Side-chain replacements in a minibinder against a Tir chaperone family protein

The target was a Tir chaperone family protein from Desulfovibrionaceae.

Target sequence: MVSLDDKVRALAVTAGWKPPRPEKDGSYRFRLEDGLDLKIFSPDGRWCFLLAELLSLPEAGHDRDSLLRNVAGQQAGICRERASVVALEHQEDPAARDRDRLILQSRMPVDVPQQRFDDAVRDFLNDLAWWKKSLGGSPREELSSMFSLSGTFFGGVY

Starting binder sequence: STLSGVELLQKEFGLTKKEAKEFLDFIGFSDDKQHEYLKDMDEKILKYFKHYIEIFMYYLKDHQ

Predicted complex (target, then binder):
């Protein structure tokens, strides 16, 4: 049985990333190009989770209403095509509620073959960059600037 | 054995009929989209809908 650590280390070799050290909580973080920040963790040793921040929620008002409706509607239309999902991360502490944010997450079994793990991470990073452009860019530019594959670098992020 | 999208949301997520209708409007689902989604509803899609409902409930809380 191959551990999460073995999977993440092999991924890093394939992608040309620095060998990772786990954080104190056992998670792995990769700070990638264009400000993309990937977290990989397995709280139960059976399921592996991929997680990234999309954006902090704006103040209550029209902009927040539009964002929440737009995100929920867009992901409902594409969820059958993707392994990732947009989720709300909120703080239990009321004093930290202005730090509520949207995140992208996905999960897979830890024991998938290495190639499936690498492909899932690549697909997740492609989804992440798609969402960041969709949420921060012109709709026309977002449609015309979808990622292209690079044969020399792991991940569809650029 | 085939539930409407509203009935499914009430059964699976405990929404009232009004909440389920408002949620479907919130995500832009027509009756046609409801039927297409419900043909292949499985645990993966139900798990995703939990997240969409949480976003909707957050939106509703802003308007209380």
């Amino acid at each position: 049985m191959v551990s999460l650590d073995d999977k993440v280390r092999a991924l890093a070799v394939t992608a040309g990333w620095k060998p990772p050290r786990p954080e104190k909580d056992g998670s792995y973080r990769f700070r990638l190009e264009d400000g993309l920040d990937l977290k990989i963790f397995s709280p139960d040793g059976r399921w592996c989770f991929l997680l990234a921040e999309l954006l902090s929620l704006p103040e209550a008002g029209h902009d927040r209403d539009s964002l929440l409706r737009n995100v929920a509607g867009q992901q409902a239309g594409i969820c059958r095509e993707r392994a990732s999902v947009v989720a709300l991360e909120h703080q239990e502490d009321p004093a930290a509620r202005d730090r509520d944010r949207l995140i992208l997450q996905s999960r897979m079994p830890v024991d998938v073959p290495q190639q499936r793990f690498d492909d899932a991470v690549r697909d997740f990073l492609n989804d992440l960059a798609w969402w960041k452009k969709s949420l921060g860019g012109s709709p026309r530019e977002e449609l015309s600037s979808m990622f292209s594959l690079s044969g020399t670098f792991f991940g569809g992020v650029y | 054995s085939t539930l409407s999208g509203v009935e499914l949301l009430q059964k699976e997520f405990g929404l009232t009929k009004k909440e389920a209708k408002e949620f479907l409007d919130f995500i832009g689902f027509s009756d046609d989209k409801q039927h297409e989604y419900l043909k292949d509803m499985d645990e993966k899609i139900l798990k995703y809908f939990k997240h969409y409902i949480e976003i909707f409930m957050y939106y509703l809380k802003d308007h209380q």

Nothing here was measured experimentally; all structures and binding effects were computed.

Round 1. Applied to the starting design, the first parent sequence, Y59F was predicted to strongly disfavor binding. In binder helix 4, Y59 had rested against target D65. Phenylalanine removed only the hydroxyl, yet the variant could not be placed reliably on the target. The hydroxyl may have suited this charged surface, but the old contact did not explain so large a loss.

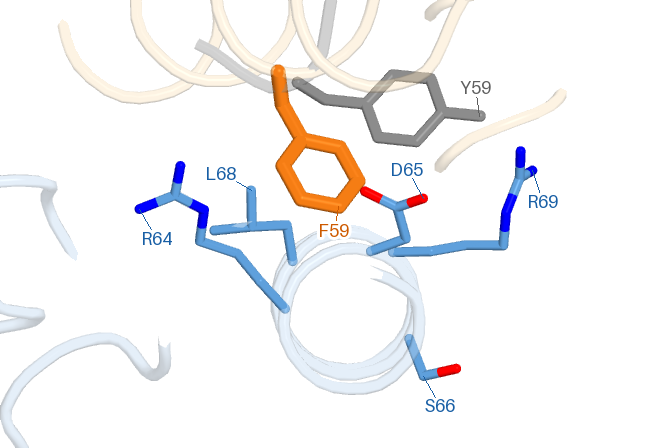
Y59F is overlaid on the parent's pose near target D65, L68 and R69, with the old side chain gray, the new one orange and target residues blue. In every panel, a dashed line is a polar contact in that particular model; the text follows the consensus of the predictions, so the two can differ.

Round 2. The computed annotation for Y48W was affinity-reducing. In binder helix 4, Y48 had lain against target C79 and V85 and hydrogen-bonded to the backbone of R82 and A83. Tryptophan kept the packing but lost those bonds, suggesting that a larger ring could not stand in for the hydroxyl.

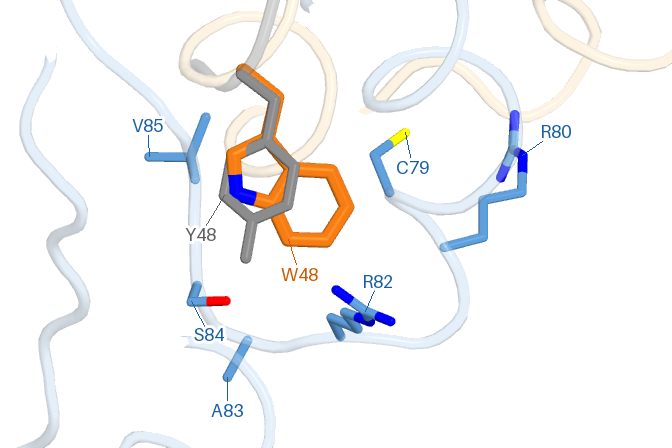
Y48W is shown with target C79, R82, A83 and V85.

Round 3. With Y58E adopted, the target was expected to be held far more weakly. Y58, in binder helix 4, had nestled among target L57, R64, L68, L88 and D100, hydrogen-bonding to R64 and D100. No dependable bound arrangement emerged for the variant. Glutamate probably lacked the bulk to cover the leucines and brought an unwelcome negative charge toward D100.

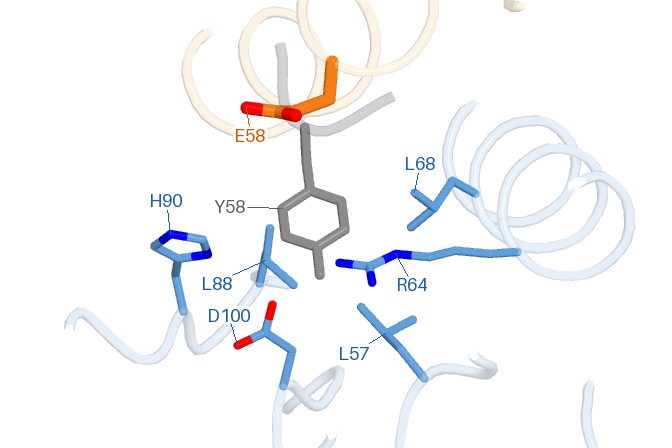
Y58E is shown with target L57, R64, L68, L88 and D100.

Round 4. For D40E, the predicted call was essentially no change in binding. This binder loop position only grazed target R80 with either side chain, so lengthening it while keeping the charge apparently added little. The parent sequence kept D40.

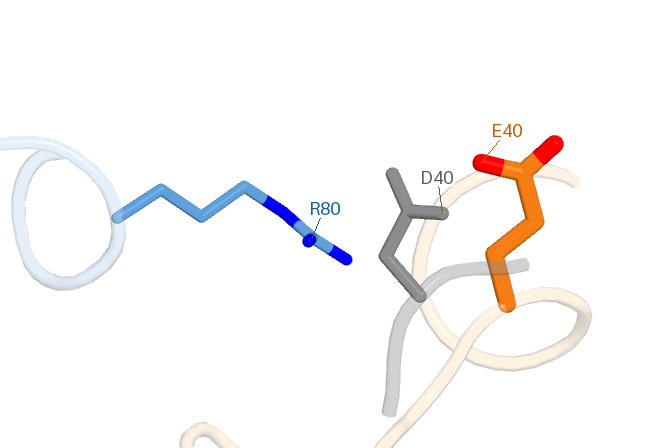
D40E is shown with target R80.

Round 5. Applied to the parent sequence, H51N disfavored binding in the prediction. H51, in binder helix 4, had touched target V85 and A87 and hydrogen-bonded to Q105. Asparagine retained only the V85 contact. Binder Y52 gained a hydrogen bond to target Q75, but this apparently did not make up for losing the histidine ring.

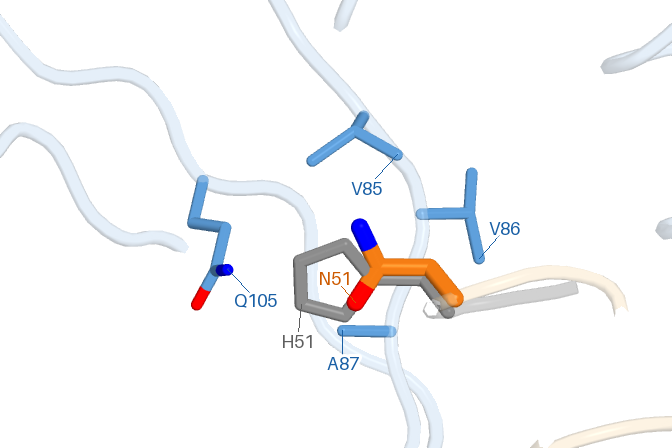
H51N is shown with target V85, A87 and Q105.

Round 6. The computed annotation for H63Y was strongly affinity-reducing. Near the end of binder helix 4, H63 had hydrogen-bonded to target D65. The longer tyrosine may have been unable to reproduce that geometry, although without a trustworthy model of the complex the cause remained uncertain.

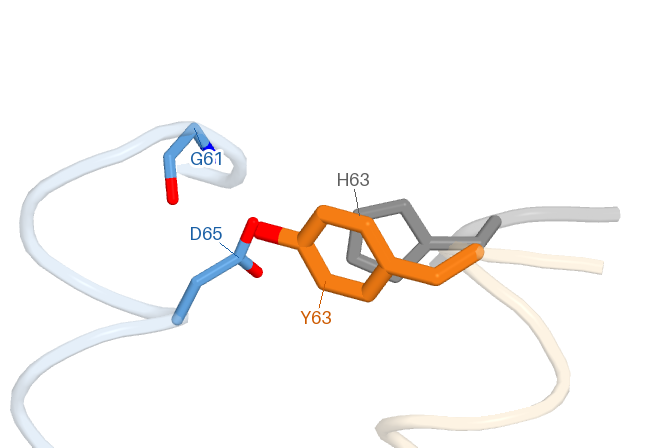
H63Y is overlaid on the parent's pose near target G61 and D65.

Round 7. With K47W adopted, the target was expected to be held more tightly. K47, in binder helix 4, had put a positive charge close to target R107. Tryptophan instead lay against target V85, Q105, S106 and R107, and binder Y48 gained packing against target A83. The benefit plausibly came from both relieving repulsion and covering the target's strands with a broad ring. K47W entered the parent sequence.

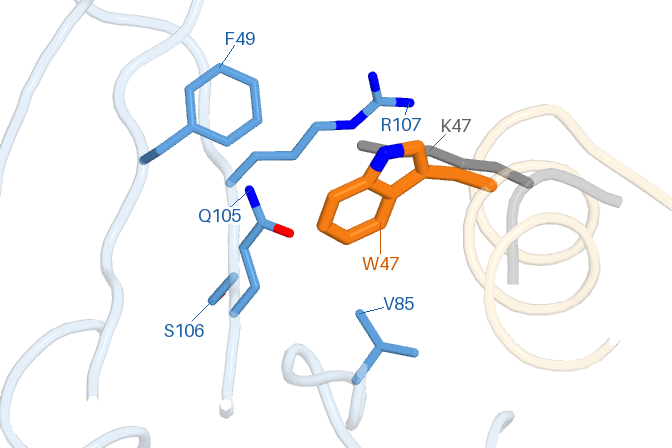
K47W is shown with target F49, V85, Q105, S106 and R107.

Round 8. For Y52F, the predicted call was little effect on binding. In binder helix 4, phenylalanine preserved the contacts with target Q75, A76, C79 and V85 but gave up a hydrogen bond to the Q75 backbone. The ring therefore seemed to matter more than the hydroxyl here, whereas the same replacement at binder position 59 had been costly. Y52 stayed.

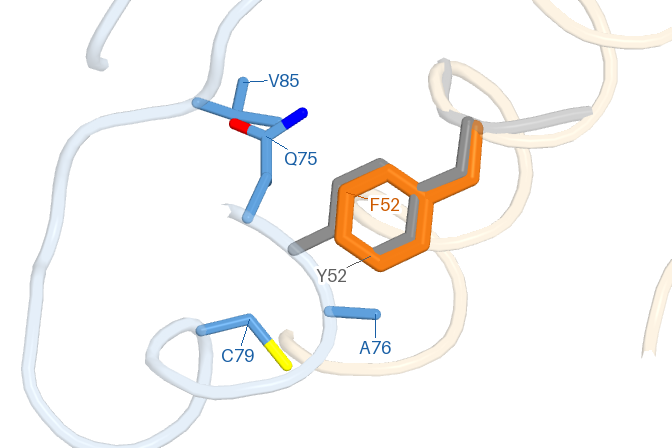
Y52F is shown with target Q75, A76, C79 and V85.

Round 9. Applied to the parent sequence, E36W was modelled as roughly binding-neutral. Both side chains, in binder helix 3, merely brushed target R80. A large ring apparently offered little without a surface to settle against, and E36 was retained.

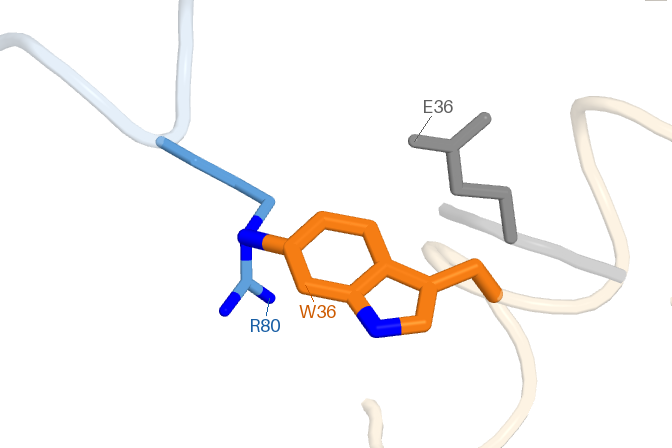
E36W is shown with target R80.

Round 10. The computed annotation for K44D was affinity-enhancing. K44, in binder helix 4, had made only glancing contact with target C79, R80 and R82. Aspartate formed a salt bridge with target R107, and binder I45 came to rest against target C79. Reversing the charge probably suited this arginine-rich region. K44D joined K47W in the parent sequence.

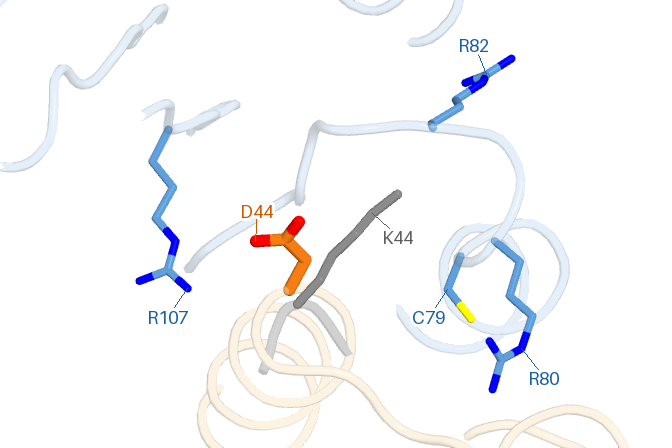
K44D is shown with target C79, R80, R82 and R107.

Round 11. With W47K adopted in the binder, the target was expected to be held far more weakly. The tryptophan had by now covered target F49 as well as V85, Q105, S106 and R107. Restoring lysine exchanged all of this for a like charge beside R107. Among other shifts, binder E43 lost its salt bridge to that arginine, while binder F26 and Y48 gained hydrogen bonds. The acid at binder position 44 evidently had not made the ring dispensable.

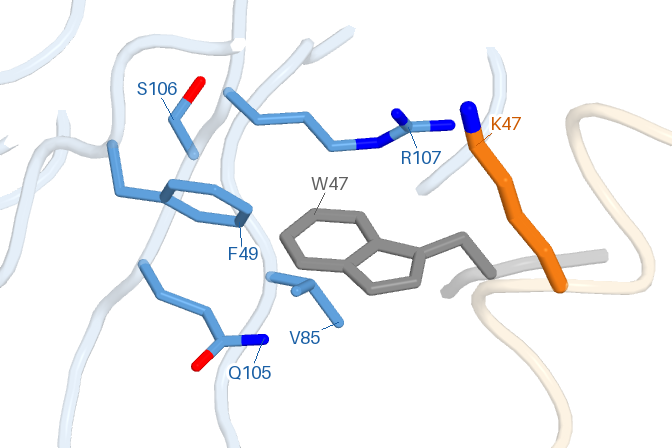
W47K is shown with target F49, V85, Q105, S106 and R107.

Round 12. For I45W, the predicted call was reduced binding. Either residue, in binder helix 4, met target C79 and R80, but the surrounding contacts shifted. Binder Y37 lost its hydrogen bond to the target G77 backbone, binder E43 lost its salt bridge to target R107, and binder Y48 switched its backbone partner from target R82 to A83. Although binder I55 and Y59 gained packing, the extra bulk may have unsettled the fit.

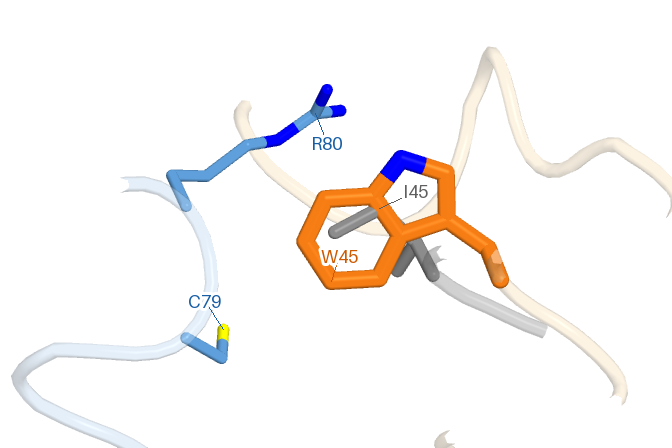
I45W is shown with target C79 and R80.

Round 13. Applied to the parent sequence, H51D was predicted to strongly disfavor binding. Binder H51 had covered target V85 and A87, whereas aspartate reached only A87. As with asparagine, the shorter side chain covered less of the strand. The larger penalty may have reflected a charge placed against nonpolar residues, though the parent sequence had also changed since round 5.

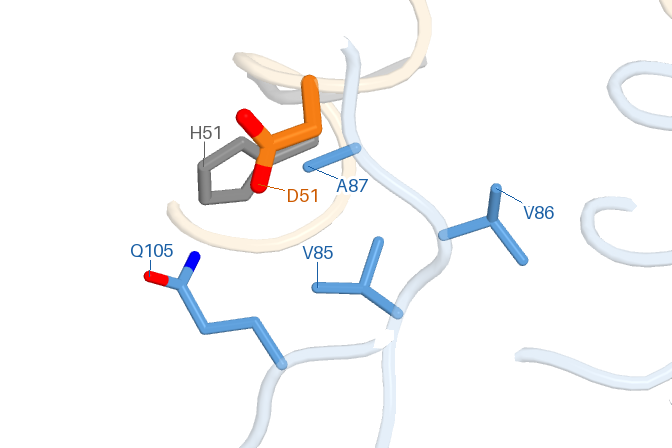
H51D is shown with target V85, A87 and Q105.

Round 14. The computed annotation for binder W47T was affinity-reducing. Threonine made no lasting contact where tryptophan had spanned target F49, V85, Q105, S106 and R107. Binder E43 also lost its salt bridge to target R107, and binder Y52 its contact with target V85. The loss was milder than with lysine, consistent with threonine forfeiting the packing without adding repulsion.

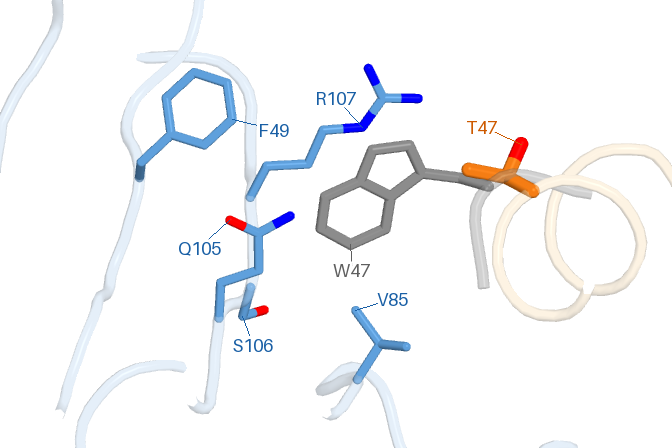
W47T is shown with target F49, V85, Q105, S106 and R107.

Round 15. With D40E adopted in the updated parent sequence, the target was expected to be held about equally tightly. Binder D40 now had a backbone hydrogen bond to target R80, which the glutamate variant only skimmed. That bond seemed to contribute little, and the replacement was not carried forward.

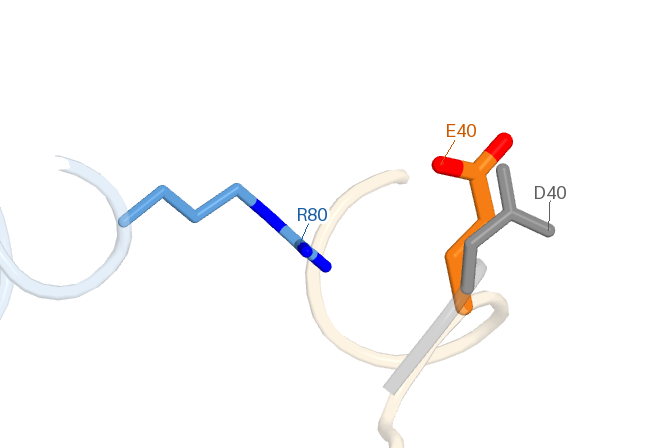
D40E is shown with target R80.

Round 16. For Y37I, the predicted call was enhanced binding. In binder helix 3, isoleucine preserved the packing against target C79 and R80 and the backbone hydrogen bond to R80. The tyrosine's bond to the target G77 backbone disappeared, but binder K33 now bonded to that backbone and lay against G77. The smaller side chain may have made room for K33, apparently outweighing the loss of binder E43's salt bridge to target R107 and binder Y52's contact with target C79. Y37I was kept.

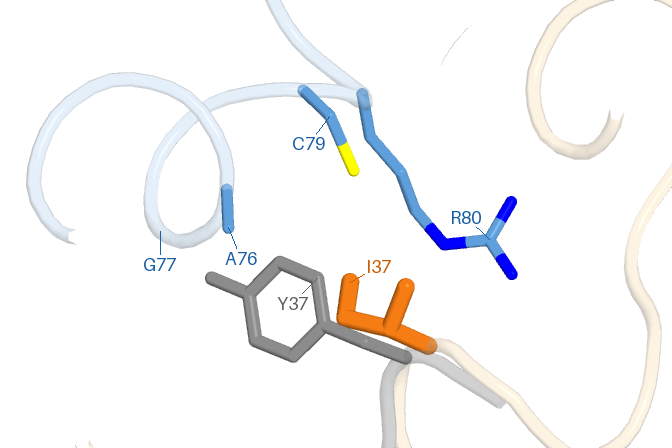
Y37I is shown with target A76, G77, C79 and R80.

The best design overall was Y37I+K44D+K47W. It was predicted to bind far better than the starting design, and its interface was modelled with confidence.

Final binder sequence: STLSGVELLQKEFGLTKKEAKEFLDFIGFSDDKQHEILKDMDEDILWYFKHYIEIFMYYLKDHQ

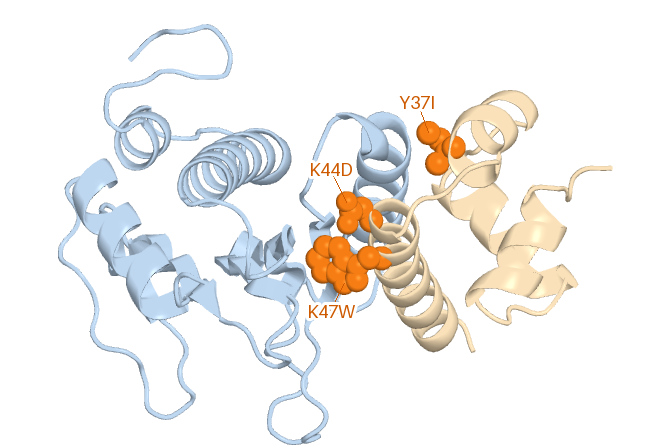
The whole final complex is shown with the target pale blue, the binder pale orange and the side chains of Y37I+K44D+K47W as orange spheres.

Binder helix 4 carried most of the modelled interface. There the predictions favored a broad aromatic ring at position 47, over target F49, V85 and R107, and an acid at position 44 to pair with R107. They favored tyrosine at binder position 48 to reach the target backbone, histidine at 51 to cover target V85 and A87, and tyrosine at 58 among the target's leucines. Binder Y59 and H63 were also preferred near target D65, for less certain reasons. Isoleucine suited binder positions 37 and 45 beside target C79, while position 52 accepted either tyrosine or phenylalanine. Binder F26, I27, F29 and I55 added nonpolar contacts along the target helix bearing L68, A72 and A76, but were never varied.

The predictions argued against lysine at binder positions 44 and 47, short polar or acidic replacements for the rings at 47, 51 and 58, and larger rings at 45, 48 and 63. Replacements at the peripheral positions 36 and 40 made little difference. Overall, they favored side chains sized to the surface they faced, with negative charge directed toward target R107 and kept away from the nonpolar patches.